Designing a minibinder against an SRPBCC family protein

The target is an SRPBCC family protein from Planctomycetota.

Target sequence: MAKFEFSTQINAPVDRVFEVFTDLRRATERIPAIKKLEVLTEGPIGKGTRFRETRVMFGKEATETMEFTEFQPGKRCAIGADSCGSRFETAFSFRPEGNGTFVEQITTCTPRTLMAKLMMPLGMLLAGPMKKAMRADLDALKHAAEAR

Starting binder: NNEYHSLTSFIHAGKKLHFLVFLFLIYLAKKGIGKELMVKLAEEMIKLANDPEMKKEMKEIFKKFKKDN

Predicted complex (target, then binder):
């Protein structure tokens, strides 16, 4: 299992931060890398919401289907996906701290097939670049939450 | 504004690694290095691919390899 932990302090109220982190409908308006986002389930965004996201990455379109597995407004959310024999999960926890919000992120990749397990050592060579990319994404979400 | 969920970037990087390893298995099979095993592993990687465009590309590469070898 690969595991990455991140945290940041955001100068915005917890309800605003949670809204920005979970606002699937505004993602395509604000993030150039996201070409398309399609909510696959009916009803309000919450636990069990499945969505398909298409990005342009390195000049090519890439599509992933993901699901909110936890959704506690103002407190916690988690997103999961299965891909290429592994389980990918990210969880965010939110708490008021001072005049803002402290956010913790835990992102994991758990190999579930023999092939994915055998590839895990090779995948760990990418851990450094991936950690930097995730930090940059978290920082961008922080800035979005702090903007008016 | 950056990526809405950093998980997408992580999944994408994993897909790219999966594809590169698949290409390496095909390369080894073309060179005759463990050909039977490399072909079986390449077939498993195709089955495990979730992205429709990537899966289609992998299938075309595998089909061409089988036709030429």
């Amino acid at each position: 299992m690969a595991k990455f932990e991140f945290s940041t302090q955001i100068n915005a109220p917890v309800d605003r931060v949670f809204e920005v982190f979970t606002d699937l409908r505004r993602a395509t308006e604000r993030i150039p890398a996201i070409k398309k986002l399609e909510v696959l389930t009916e009803g309000p965004i919450g636990k069990g919401t499945r969505f398909r996201e298409t990005r342009v990455m390195f000049g090519k379109e890439a599509t992933e289907t993901m699901e909110f597995t936890e959704f506690q407004p103002g407190k916690r959310c988690a997103i999961g996906a299965d891909s290429c024999g592994s389980r990918f999960e990210t969880a965010f926890s939110f708490r008021p701290e001072g005049n803002g919000t402290f956010v913790e992120q835990i992102t994991t990749c758990t190999p579930r097939t023999l092939m994915a397990k055998l590839m895990m050592p090779l995948g760990m060579l990418l851990a450094g670049p991936m950690k930097k990319a995730m930090r940059a994404d978290l920082d961008a979400l922080k800035h979005a939450a702090e903007a008016r | 504004n950056n990526e809405y969920h950093s998980l997408t970037s992580f999944i994408h990087a994993g897909k790219k690694l999966h594809f590169l390893v698949f290409l390496f298995l095909i390369y080894l099979a073309k060179k005759g290095i463990g050909k039977e095993l490399m072909v079986k592993l390449a077939e498993e990687m195709i089955k495990l691919a979730n992205d429709p465009e990537m899966k289609k590309e992998m299938k075309e590469i595998f089909k061409k390899f089988k036709k030429d070898n």

All structures and binding outcomes described here are computed, not measured.

The first variant is N2P, made on the starting binder, which serves as the template, meaning the best design so far. Binder Asn2 sits in a loop and only grazes target Ile31, Ala136, Asp137 and Ala140. Predicted binding is essentially unchanged, so the template stays. Proline finds no lasting contact, which suggests that the asparagine side chain contributes little in this pose.

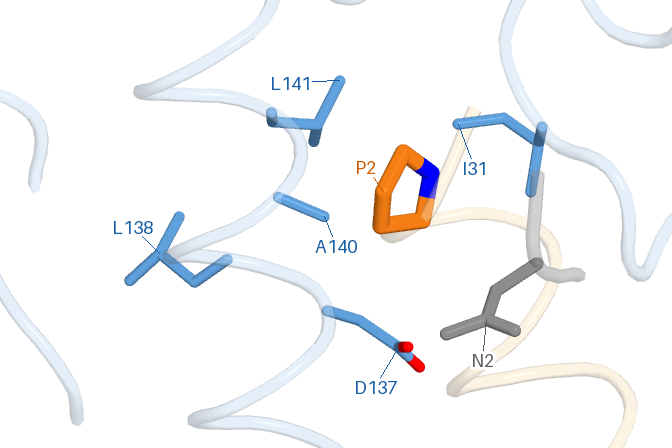
N2P near target Ile31, Asp137 and Ala140, with the old binder overlaid on the new pose, the old side chain gray, the new one orange and target residues blue. Each close-up shows one of several predicted models, with close polar atoms joined by dashes; only those that persist from model to model count as bonds in the text.

S6I + L48V alters two helices. In the first, binder Ser6 hydrogen bonds to target Gln105 and lies against Met134 and Asp137. In the second, binder Leu48 rests on target Thr113 and Met115. The predicted effect is negative, and the pair is dropped. The model cannot place this variant reliably, so contacts do not reveal which replacement is responsible.

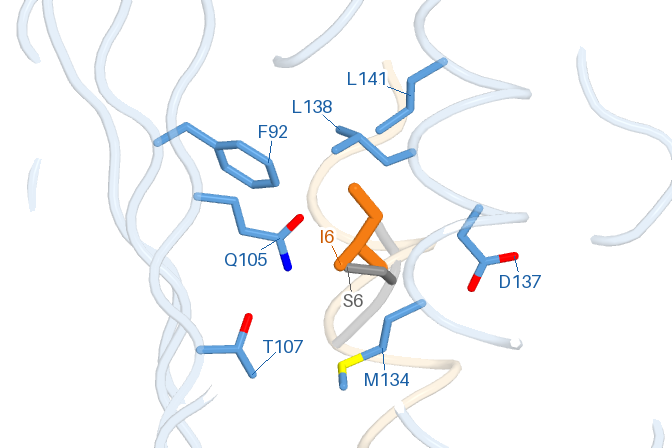
S6I among target Gln105, Met134 and Asp137.

L48S changes only binder Leu48, the neighbor of target Thr113 and Met115. Predicted binding is much weaker, and leucine stays. No dependable bound arrangement emerges, but a reasonable inference is that a small polar side chain cannot supply the nonpolar surface needed here.

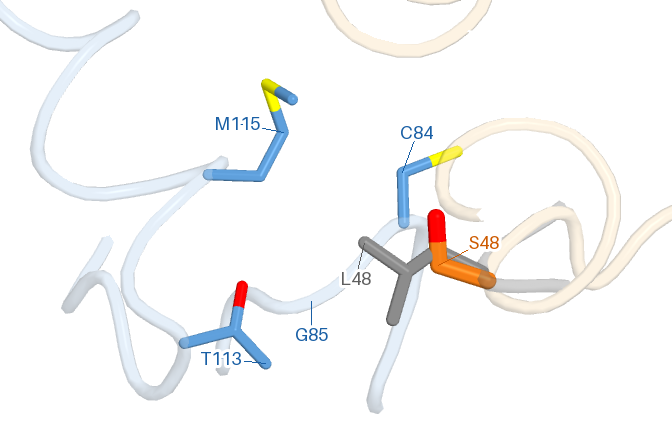
L48S overlaid on the earlier pose, beside target Cys84, Thr113 and Met115.

F10L replaces binder Phe10, which reaches from the first helix to target Phe4, Phe88, Thr107, Cys109, Met130 and Met134. By the model, the variant is about as likely to bind, and the template is retained. Leucine keeps the contacts with target Phe88, Met130 and Met134, so a smaller hydrophobic group seems adequate.

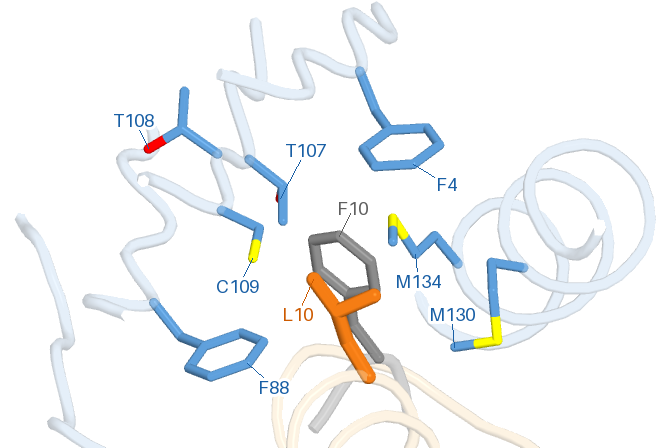
F10L with target Phe4, Phe88, Met130 and Met134.

G14W puts tryptophan in place of binder Gly14, a first-helix residue with no consistent target contact. Predicted binding is stronger, and this variant becomes the template. Trp14 hydrogen bonds to the target backbone at Ser83 and Cys84 and nestles among Ser86, Phe88, Ala116, Met119 and Met120. Its broad ring probably fills a largely hydrophobic space that glycine leaves empty, while the ring NH offers a donor to the backbone at the rim.

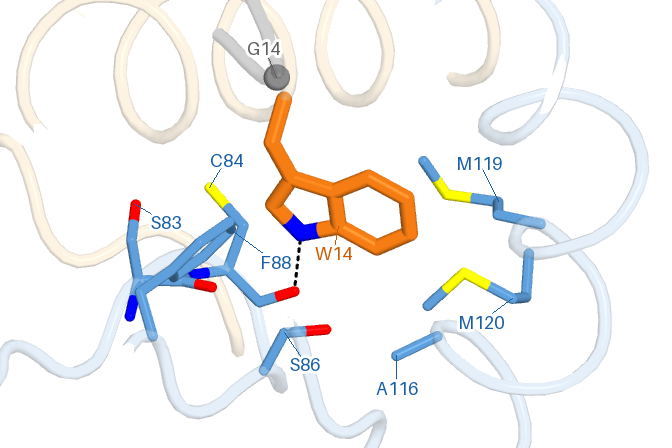
G14W with target Ser83, Cys84, Phe88, Met119 and Met120.

L7H + F10N makes two replacements in the first helix. Binder Leu7 touches target Met66, Ile79, Phe88 and Glu89, while binder Phe10 meets target Phe4, Phe88, Cys109, Met130 and Met134. The predicted effect is strongly negative, and neither is kept. The binder shifts, leaving His7 against target Ile79 and Thr90, and Asn10 against target Phe88 and Met130. Burying polar groups on this greasy surface probably costs them favorable interactions with water, although the two effects cannot be separated.

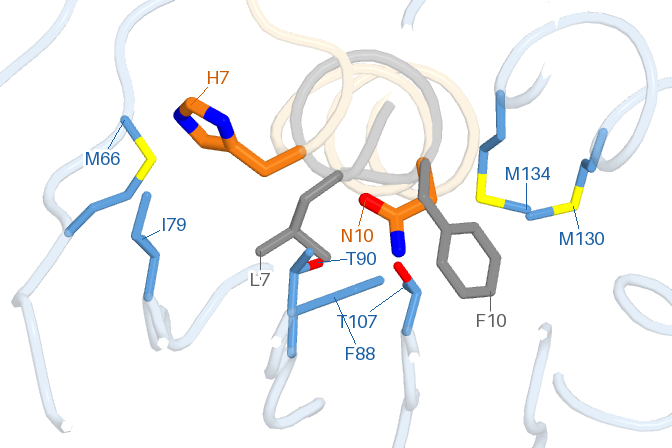
L7H + F10N near target Ile79, Phe88, Thr90 and Met130, with the old binder overlaid on the new pose.

F10Y + L41M changes binder Phe10, in that same hydrophobic cluster, and binder Leu41, which touches target Met115 from the second helix. The variant is more likely to bind, by the model, and both replacements enter the template. Tyr10 keeps the partners of phenylalanine and adds target Leu126, while binder Met41 stays on target Met115. The longer reach of tyrosine may help, as may the flexibility of methionine, but neither can be credited alone.

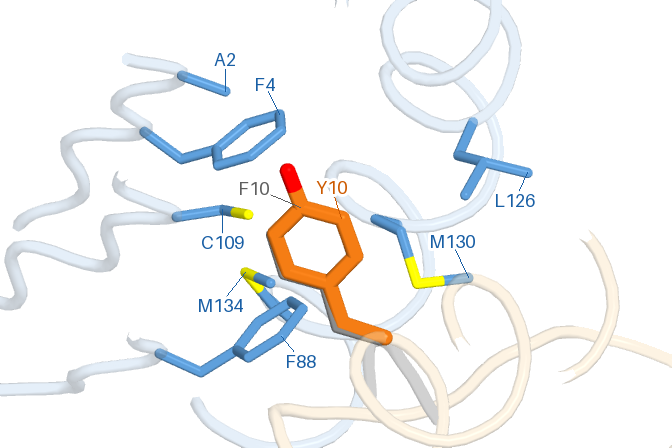
F10Y with target Phe4, Phe88, Leu126 and Met130.

Next comes H12F + N50D. Binder His12, in the first helix, touches target Met57 and Ala62 and hydrogen bonds to Glu64. Binder Asn50, in a loop, touches target Ser83 and bonds to the Cys84 backbone. The predicted effect is neutral, so the template stands. Phe12 keeps target Met57 and Ala62 but loses the Glu64 bond, while Asp50 preserves the backbone bond. The histidine's hydrogen bond appears dispensable, unless its loss is offset elsewhere.

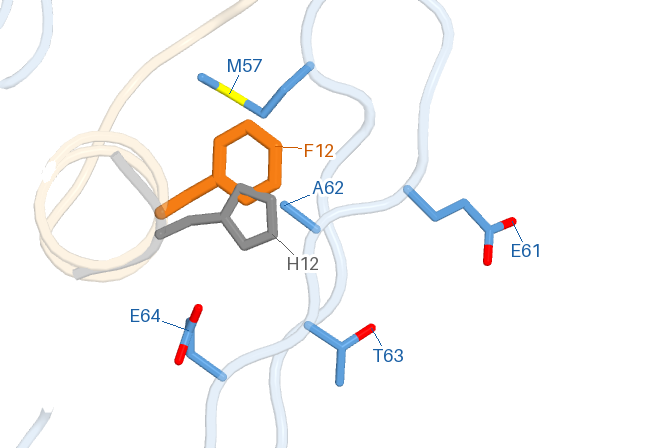
H12F beside target Met57, Ala62 and Glu64.

A13M lengthens binder Ala13, a first-helix residue lying against target Leu126. Predicted binding hardly moves, and alanine stays. Methionine also reaches target Met57, but binder His12 loses its bond to target Glu64, so gain and loss may cancel.

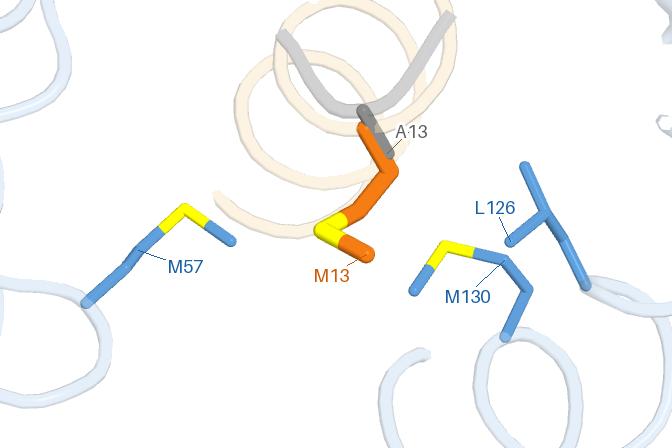
A13M with target Met57, Leu126 and Met130.

L48V, now on its own, shortens binder Leu48 where it meets target Thr113 and Met115. The model finds binding about equally likely, and the template keeps leucine. Valine settles against target Cys84 and Gly85 instead. Set beside the serine result, this suggests that hydrophobic character matters more here than exact partners. It also casts suspicion on S6I in the earlier pair, though the template has changed since then.

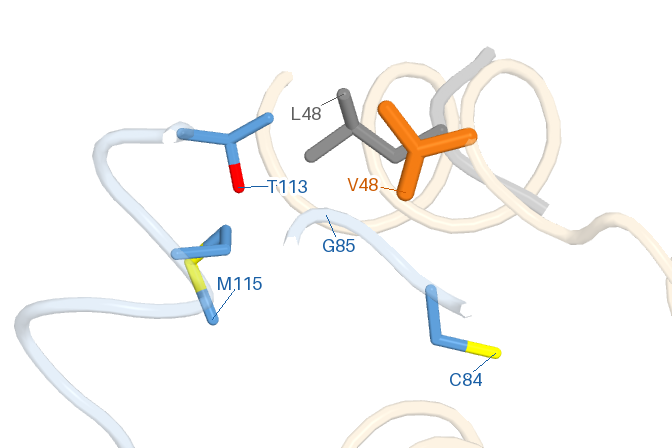
L48V with target Cys84, Gly85, Thr113 and Met115.

A13F + H18F places two phenylalanines on the first helix, where binder Ala13 touches target Leu126 and binder His18 touches target Cys84. Predicted binding stays level, and neither is adopted. Phe13 meets target Met130 instead, and Phe18 adds target Met119. Contacts are lost elsewhere, including that of binder Leu48 with target Met115, so the extra bulk may merely trade one interaction for another.

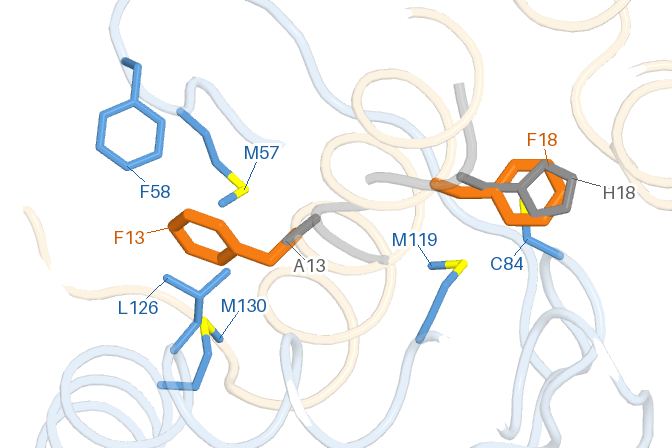
A13F + H18F near target Cys84, Met119, Leu126 and Met130.

W14G removes the side chain of binder Trp14, which bonds to the target backbone at Ser83 and Cys84 and occupies the space by Phe88, Met119 and Met120. The variant is less likely to bind, by the model, and tryptophan remains. Glycine only brushes target Leu126. This reversal supports the idea that filling the pocket matters.

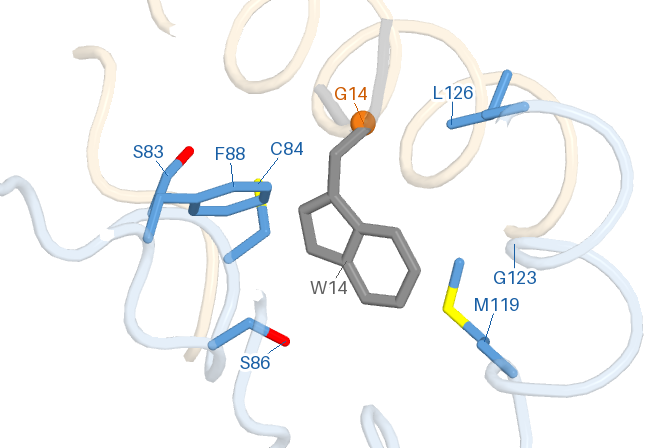
W14G with target Ser83, Cys84, Phe88, Met119 and Leu126.

E3V changes binder Glu3, in the N-terminal loop. It lies near the like charge of target Asp137 in the starting design, but has no stable contact in the current template. The predicted effect is positive, and the variant becomes the template. The pose shifts, with Val3 tucked among target Phe21, Phe68, Ile79 and Phe92 and its backbone hydrogen bonded to that of Phe21. Binder Asn1, Asn2 and Tyr4 also gain contacts with target Leu141, Asp23 and Leu37, respectively. Valine probably anchors the loop in a nonpolar recess where a charge would be costly to bury.

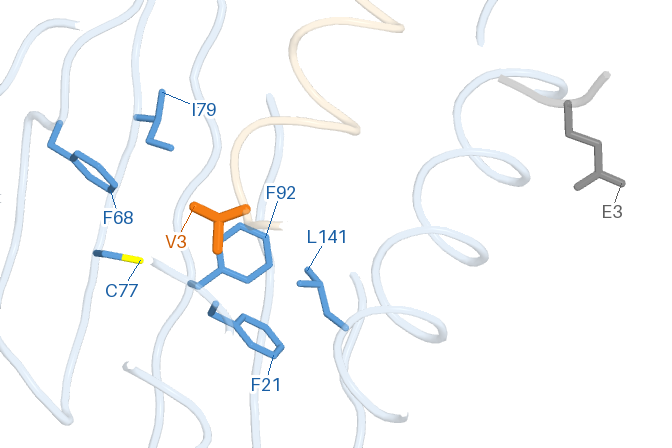
E3V with target Phe21, Phe68, Ile79 and Phe92, the old binder overlaid on the new pose.

N1Q + W14F involves binder Asn1, which touches target Leu141 and bonds through its backbone to target Arg30, and binder Trp14, in its pocket by target Ser83 and Cys84. Predicted binding is weaker, so the template is unchanged. Gln1 touches target Ala140 and Leu141 but loses the Arg30 bond. Phe14 meets target Cys84, Phe88 and Met119, without the hydrogen bonding or the reach to Ala116 and Met120. A smaller ring lacking a donor is a plausible cause, but N1Q may contribute.

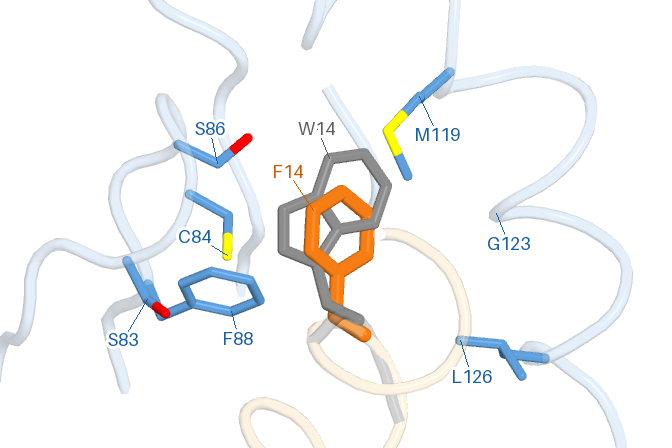
W14F with target Ser83, Cys84, Phe88 and Met119.

M54D moves to the third helix, where binder Met54 just skims target Cys84. There is no clear predicted effect, and methionine stays. Asp54 forms a salt bridge with target Lys60, which may do little more than repay the cost of drawing both charges away from water.

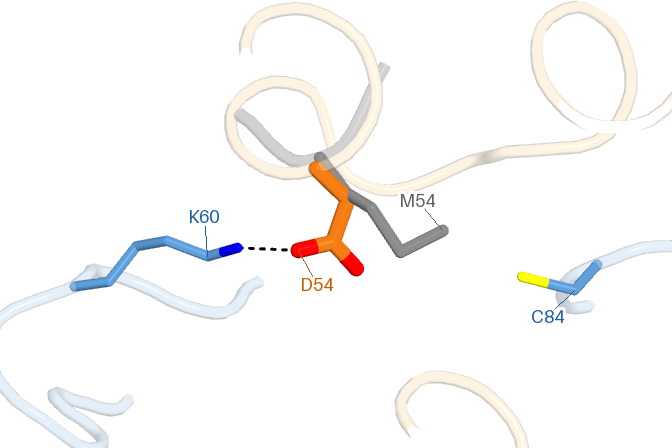
M54D near target Lys60 and Cys84.

M54I puts a branched hydrophobic residue at the same binder position, in place of the methionine lightly touching target Cys84. Predicted binding is again about the same, and the template holds. Isoleucine rests against target Met57 and Lys60, and the contacts do not explain why this brings no gain.

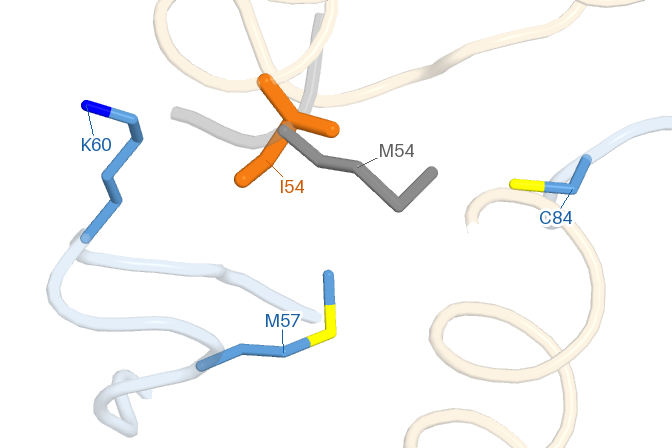
M54I near target Met57, Lys60 and Cys84.

The best design overall carries E3V + F10Y + G14W + L41M. Its predicted binding is much stronger than that of the starting binder, and its interface is modelled with confidence.

Final binder: NNVYHSLTSYIHAWKKLHFLVFLFLIYLAKKGIGKELMVKMAEEMIKLANDPEMKKEMKEIFKKFKKDN

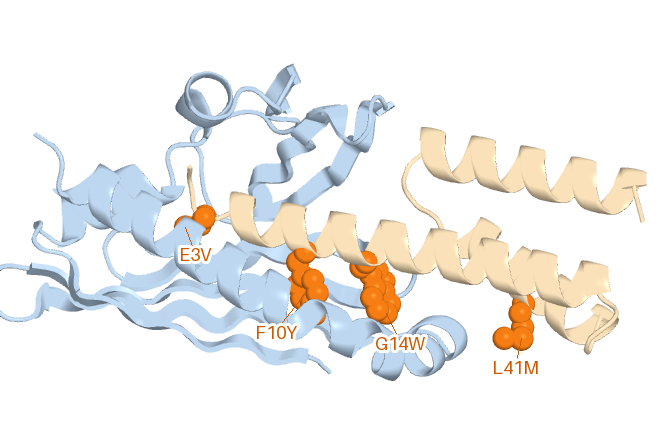
The final complex, with the target pale blue, the binder pale orange and side chains that differ from the start as orange spheres.

For this target, the predictions favor a binder whose first helix and preceding loop present hydrophobic side chains to a surface rich in methionine and phenylalanine. The clearest preferences are tryptophan at binder position 14, combining bulk with a hydrogen bond donor, and valine at position 3, among the target's aromatic rings. Binder position 7 appears suited to leucine, and position 10 accepts leucine or an aromatic ring, with tyrosine favored when paired with methionine at 41. Position 48 is best kept hydrophobic, as leucine or valine.

The predictions argue against glycine at binder position 14, serine at 48, and histidine and asparagine together at 7 and 10. Less certainly, they disfavor isoleucine at 6 and phenylalanine at 14. Extra bulk at 12, 13 or 18, or a salt bridge from 54, brings no predicted gain in the variants tried.